A binder for this site on a bacterial GIY-YIG domain-containing protein had to meet two kinds of chemistry at once. The surface was mostly helical, with long, charged arginines and lysines lying close to tyrosine, methionine and leucine side chains, so covering the greasy parts meant also accommodating charges that prefer water. All structures and outcomes described here were computed, and none was measured.

The target sequence was: MILPFCVYVLQSEKDLLLYHGFTTNLEQRLIDHNSKRTKSTSSRIPLKLIYCEFFITKTDALRRERYFKTSTGKKMLKLLLRDTFEKVNYPKR

The starting design, a helical minibinder of 84 residues, was: SELSDEERRERIAELVEEFKEAARENAEDNVEEISPEELLEEDLDMLDVLLAAAGGDLALKVEQLEEMIELAREDREESRRARQ

The predicted pose of the binder on its target:
């Protein structure tokens, strides 16, 4: 795997809200989420992937994950993904 | 009235510097888990990403920069209230 560290964003189809995560195996991680094997999201499935970034270093990926969990980072992500959020009917308020 | 492309480029340059200052101030008052230095670093990286994504749409760049500045100032005010 060329860029092994992934920061990803899921949307719950149940509550329409987001989940931010980190993984070294995105495909398996998505399976785990939607099979209820992840406690933090088990009550919110199905979850769909709407965005991800890949990094060559773990340090950069973890810093980005922390950023996306901040108030500012969430707002910046909404600006970046404005067309995506419209397409997936992300709640405007 | 509507700005020329040159006027928009000058406005964008002004707004970029204004955002950098707002981001520095917000990072100084940050109460969240991320360190002030990391928050600022990510804000500046996101600035570059957002400006690149807008491409040649100068009006969109102005609009997004104004929104980014407003968000940074709101977050600073929220952080200051959380500290008391």
């Amino acid at each position: 795997m060329i860029l092994p560290f992934c920061v990803y964003v899921l949307q719950s189809e149940k509550d329409l809200l987001l989940y931010h995560g980190f993984t070294t195996n995105l495909e398996q991680r998505l399976i785990d989420h939607n099979s209820k094997r992840t406690k933090s999201t088990s009550s919110r499935i199905p979850l769909k992937l709407i965005y991800c970034e890949f990094f060559i270093t773990k340090t950069d990926a973890l810093r980005r994950e922390r950023y996306f969990k901040t108030s500012t980072g969430k707002k910046m992500l909404k600006l970046l993904l404005r067309d995506t959020f419209e397409k997936v009917n992300y709640p405007k308020r | 009235s509507e700005l020329s492309d040159e006027e928009r480029r000058e406005r964008i340059a002004e707004l970029v510097e204004e955002f950098k200052e707002a981001a520095r101030e917000n990072a100084e008052d940050n109460v969240e888990e991320i360190s002030p230095e990391e928050l600022l670093e990510e804000d500046l990286d996101m600035l570059d990403v957002l400006l690149a994504a807008a491409g040649g749409d100068l009006a969109l760049k102005v609009e997004q920069l104004e929104e980014m500045i407003e968000l940074a100032r709101e977050d600073r005010e929220e952080s200051r209230r959380a500290r008391q």

Each round mutated the template, meaning the best design so far, and was judged against it.

The first round made L50I in the binder's second helix, where the leucine lay against target L79 and L80. The complex was predicted to hold together more tightly, and the variant became the template. I50 kept both leucines and also reached target M76, although binder F19 lost its contact with that methionine. The branched isoleucine probably fitted this hydrophobic patch better.

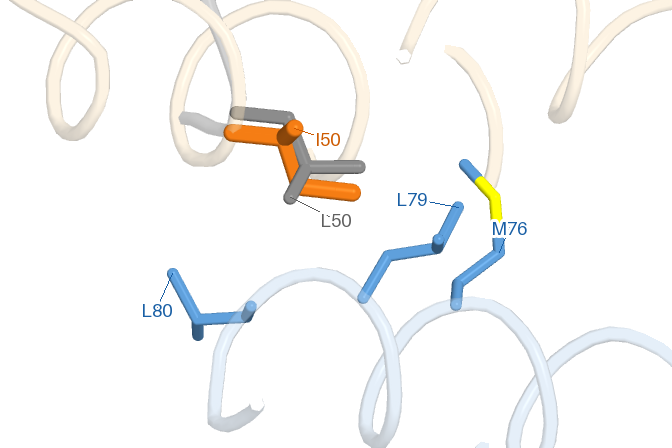
L50I is shown with the old side chain in gray, the new one in orange, and target M76, L79 and L80 in blue. The close-ups each come from a single predicted structure, whose polar contacts are dashed; only those that persist from model to model count as bonds in the text.

D43L replaced a second-helix aspartate that rested against target Y67 and hydrogen-bonded to it. Predicted recognition of the target was far poorer, and no reliable binding arrangement emerged. Leucine is similar in shape to aspartate but cannot accept a hydrogen bond, suggesting that the tyrosine needed a polar partner here.

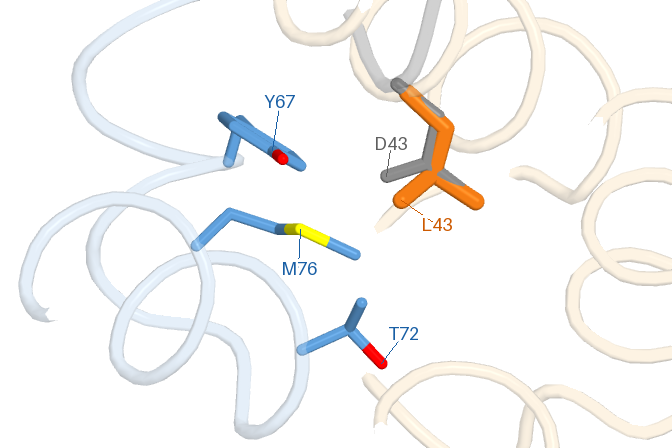
D43L is shown with target Y67, T72 and M76.

V49L+E67W+L71K changed a second-helix valine that touched target L80, along with two third-helix residues: E67, which grazed target L79, and L71, which lay along target K75. Against the template, the variant lost heavily on predicted affinity and could not be placed with confidence. A lysine facing K75 may have been repelled, but the three effects could not be separated.

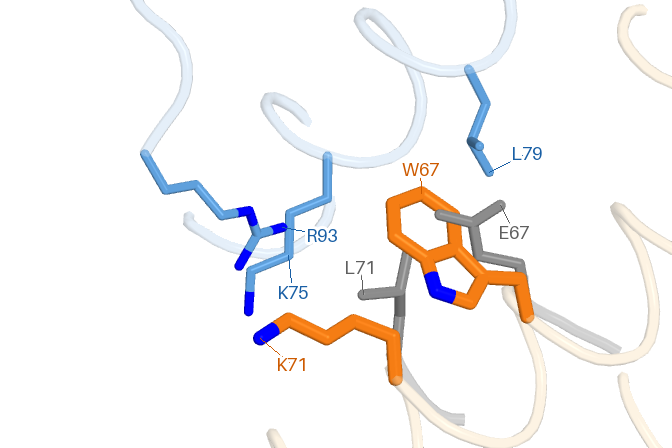
L71K and E67W are overlaid on the template's pose, with target K75, L79 and R93.

The binder was next altered by N26S+E38H+D45F. N26, in the first helix, just reached target T72. In the second, E38 lay against target R63 and paired with R66, while D45 paired with R64. The modelled grip was greatly loosened, leaving no trustworthy interface. Removing two acids opposite a cluster of arginines was a plausible cause, though no mutation could be singled out.

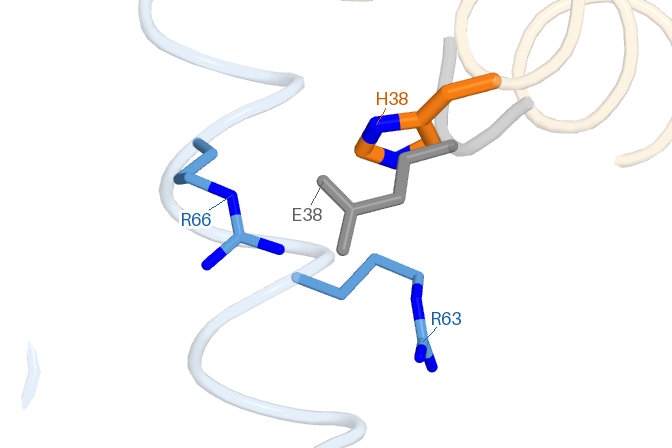
E38H is shown with target R63 and R66.

E67V changed only the third-helix glutamate that brushed target L79. The complex was predicted to be far weaker, with its geometry uncertain. So slight a contact did not explain the loss, although valine's poor fit to helices may have contributed.

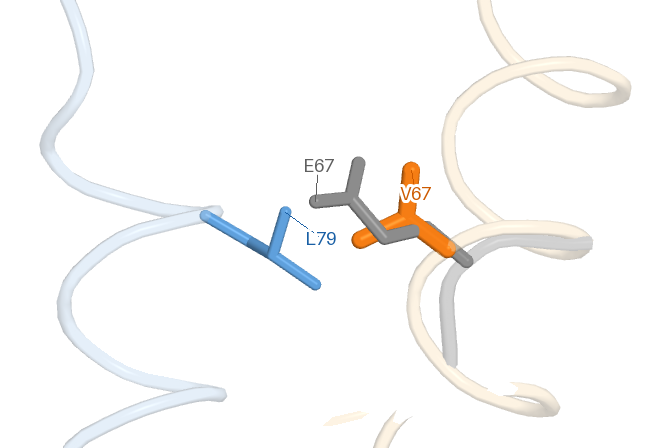
E67V is overlaid on the template's pose beside target L79.

E42L+L47K fell in the second helix. E42 lay against target R63 and Y67 and formed salt bridges to R63 and R64, whereas L47 hardly met target M76. Computed recognition was far poorer, with no dependable bound structure. Either losing the salt bridges or bringing a charge near the hydrophobic patch could have been responsible.

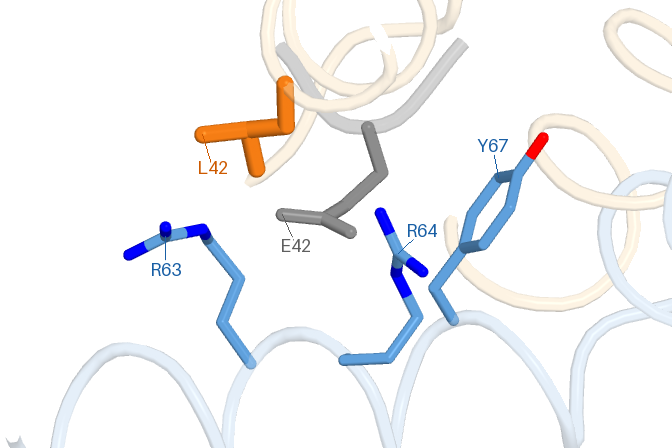
E42L is overlaid on the template's pose, with target R63, R64 and Y67.

L60W enlarged a third-helix leucine that made glancing contact with target R82. The variant lost by a wide margin on predicted affinity, and its position on the target was unresolved. The indole may have been too bulky, but the contacts offered no clear explanation.

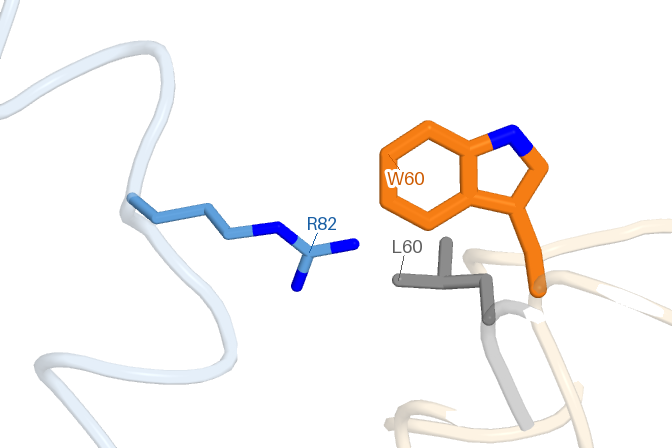
L60W is shown beside target R82.

V49K put a lysine in place of the binder valine that sat against target L80. The predicted grip tightened, and this became the template. K49 exchanged the L80 contact for a salt bridge to E53 on a target strand, while binder I34 lost touch with target R66. The longer side chain apparently profited from an acid beyond valine's reach.

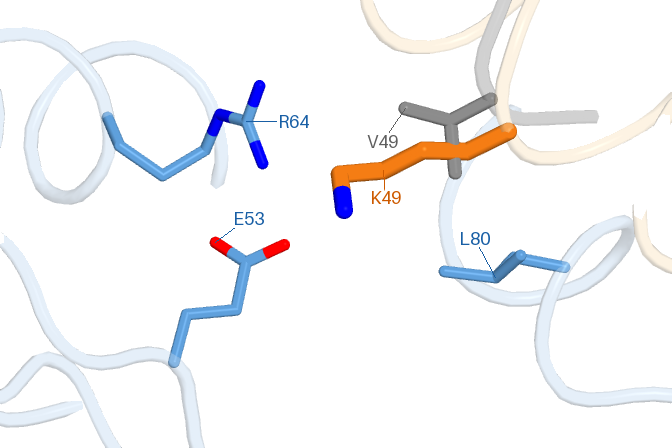
V49K is shown with target E53, R64 and L80.

D43I returned to the binder aspartate that hydrogen-bonded to target Y67. The modelled complex was far less tight than the template's and had no well-defined arrangement. Two different hydrophobic replacements had now failed here, strengthening the inference that the hydrogen bond mattered.

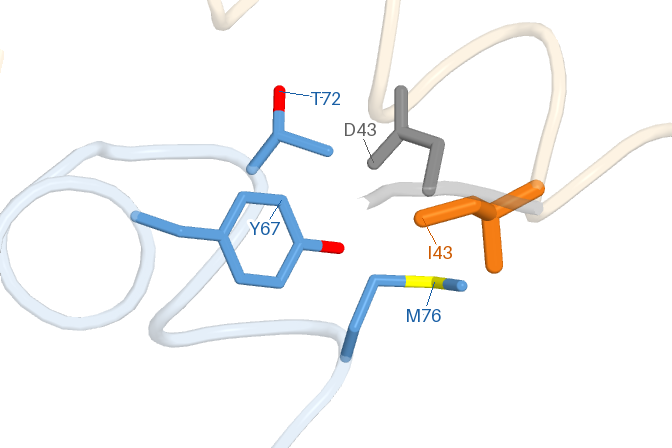
D43I is overlaid on the template's pose, with target Y67, T72 and M76.

E38D+D45S shortened two second-helix acids: E38, which touched target R63 and bridged to R66, and D45, which bridged to R64. Predicted recognition was better, and both mutations were carried forward. D38 stayed against R63 without the R66 bridge, and S45 hydrogen-bonded to R64. Binder I34 regained target R66, and binder K49 settled against target L80. Those two salt bridges thus seemed dispensable, perhaps because smaller side chains allowed closer seating, though neither mutation was tested alone.

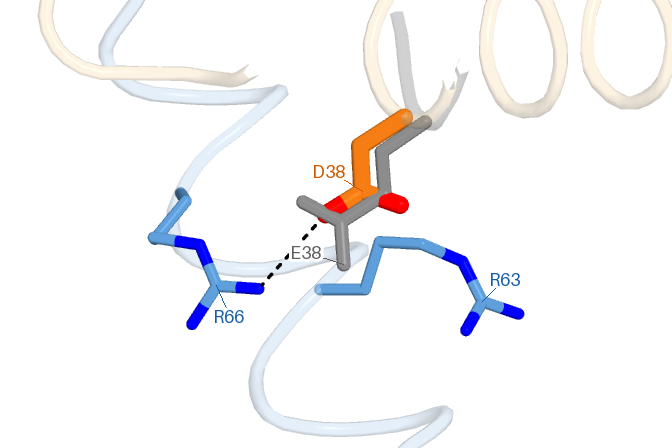
E38D is shown with target R63 and R66.

E42L, now by itself, removed the binder glutamate that paired with target R63 and R64 and leaned on Y67. The variant fell far behind the template on predicted affinity and gave no credible docking. This mutation was therefore damaging without L47K, most likely because the arginines needed a carboxylate at this position.

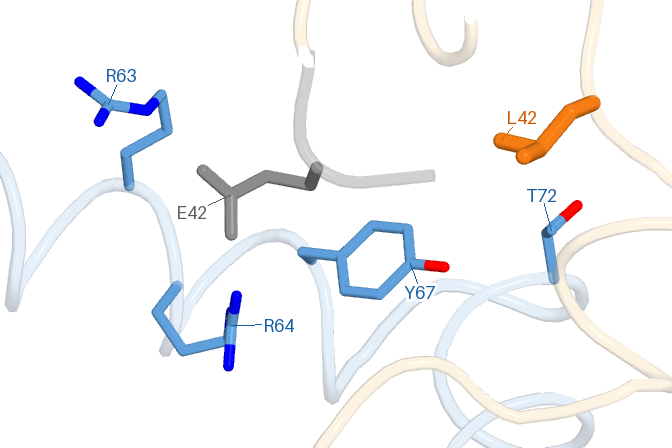
E42L is overlaid on the template's pose, with target R63, R64, Y67 and T72.

E41K reversed the charge of the neighboring binder glutamate, which also formed a salt bridge with target R63. The computed grip stayed about as it was, and the template was retained. K41 rested against R63 despite their like charges. Perhaps this position was exposed enough for water to soften both attraction and repulsion.

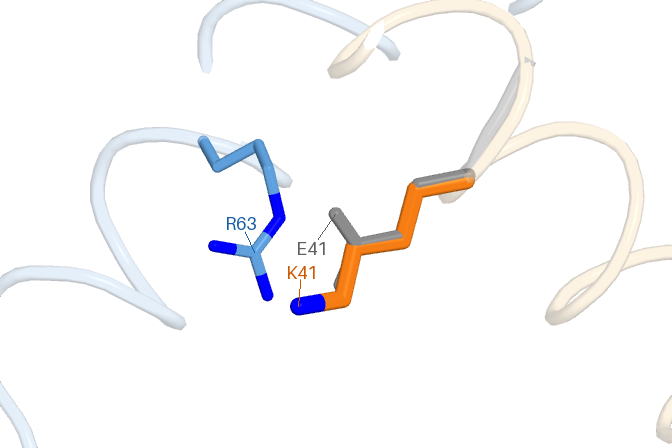
E41K is shown beside target R63.

K49M+L71I+D75N spanned two binder helices. K49 paired with target E53 and touched L80, while L71 touched target K75 and L79. Binder D75, in the third helix, hydrogen-bonded to target S71 and T72 and bridged to target K75. The complex was predicted to be tighter, and all three mutations entered the template. M49 kept L80, I71 added T72 to its contacts, and N75 retained only hydrogen bonding to T72. Binder F19 also returned to target M76. Better nonpolar packing may have outweighed the lost polar contacts, but the credit belonged to the set.

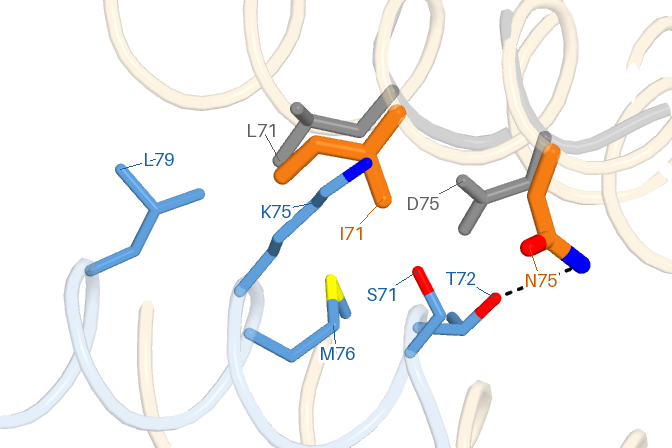
D75N and L71I are shown with target S71, T72, K75, M76 and L79.

E42D+D43S+Q64F altered the binder glutamate paired with target R63 and R64, the aspartate bonded to target Y67, and a third-helix glutamine that hydrogen-bonded to the backbone of target L79. Predicted recognition was poorer. D42 kept its salt bridges, S43 still bonded to Y67, and F64 lay against target L79 and R82. Elsewhere, binder L39 gained target T72 and binder I71 gained M76, but binder E41 and L60 parted from R63 and R82, respectively. Preserving polar partners may explain why the loss was milder than with leucine at 42 or 43, although its source was not isolated.

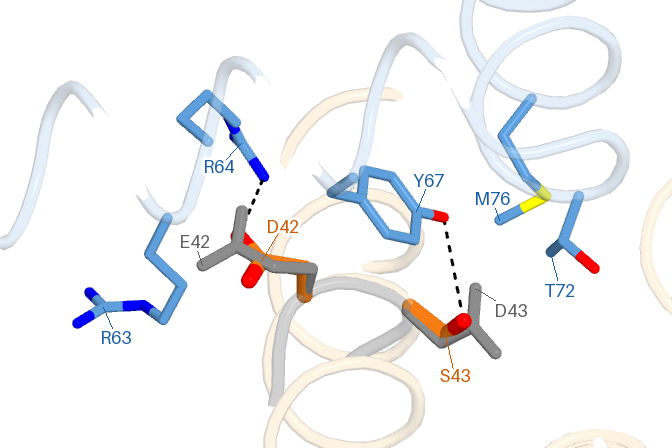
E42D and D43S are shown with target R63, R64, Y67, T72 and M76.

M68W replaced a third-helix methionine nestled against target M76 and L79. The variant lost heavily on predicted affinity. W68 touched the same residues, binder E67 gained a salt bridge to target R82, and binder N75 gained a hydrogen bond to target K75, while binder I71 left target T72. These contacts did not account for so large a loss, though the rigid ring may have fitted poorly where methionine could flex.

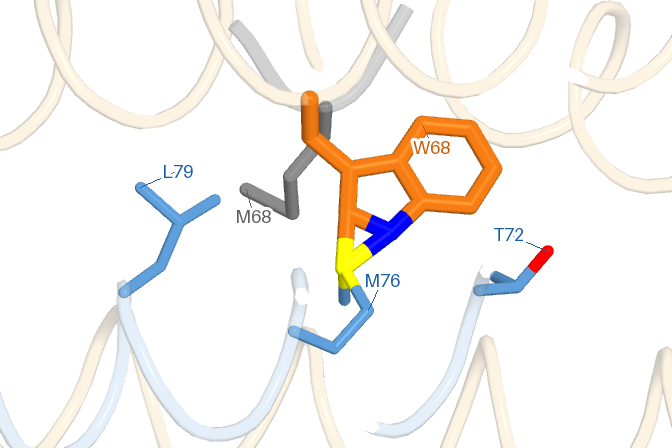
M68W is shown with target T72, M76 and L79.

E33D shortened a glutamate in the binder loop after the first helix, at the fringe of target R66. The modelled grip was essentially unchanged, and the template stood. D33 only skimmed R66 as well, consistent with a peripheral position.

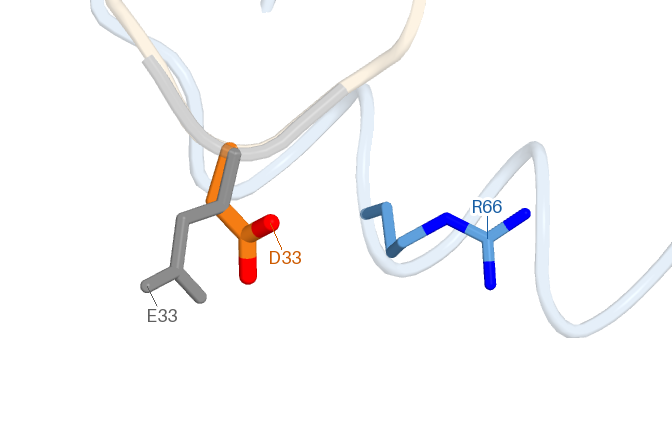
E33D is shown beside target R66.

L39M changed a second-helix leucine that lay against target Y67. The complex was predicted to be about as tight as the template's, so leucine stayed. M39 touched target T72 instead, apparently trading one contact for another of similar worth.

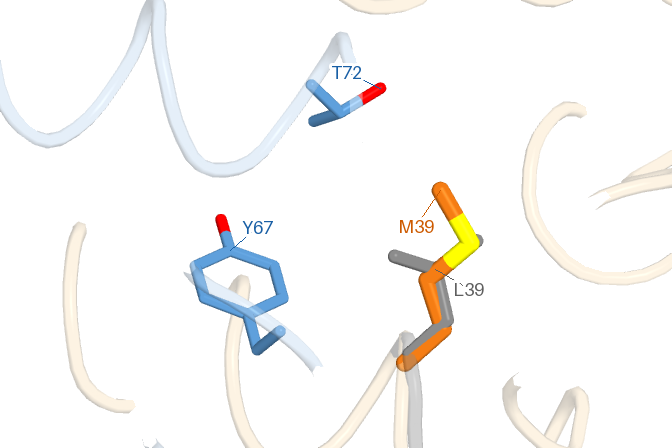
L39M is shown with target Y67 and T72.

The best design overall differed from the start by E38D+D45S+V49M+L50I+L71I+D75N. It was predicted to bind far better than the starting design, with a confidently modelled interface.

Its sequence was: SELSDEERRERIAELVEEFKEAARENAEDNVEEISPEDLLEEDLSMLDMILAAAGGDLALKVEQLEEMIEIARENREESRRARQ

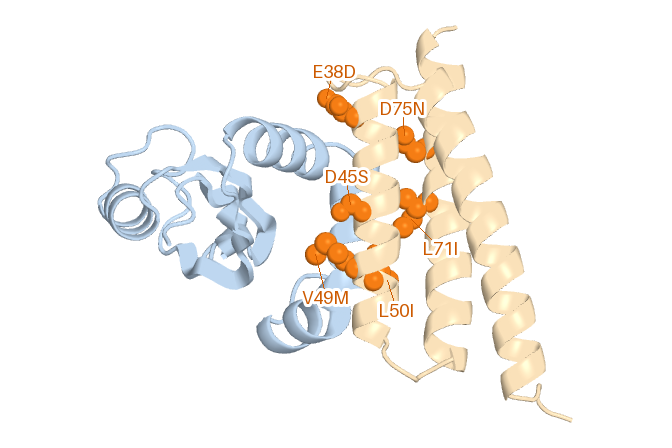
The final complex is shown with the target in pale blue, the binder in pale orange, and the side chains that differ from the start as orange spheres.

Taken together, the predictions favored a few well-placed polar groups beside a hydrophobic face. Binder position 42 called for an acid facing target R63 and R64, and position 43 for a hydrogen-bond partner to target Y67, with glutamate and aspartate the best pair tried. Other salt bridges were negotiable. The favored binder had aspartate at 38, serine at 45 and asparagine at 75, each adopted as part of a combination, and position 41 tolerated either charge.

Over target M76, L79 and L80, the predictions favored moderately sized nonpolar side chains, namely binder M46, M49, I50, M68 and I71, supported by F19. Position 49 also accepted a lysine that could reach target E53. The changes to avoid were aliphatic residues at binder 42 or 43, tryptophan at 60 or 68, and valine in place of the glutamate at 67.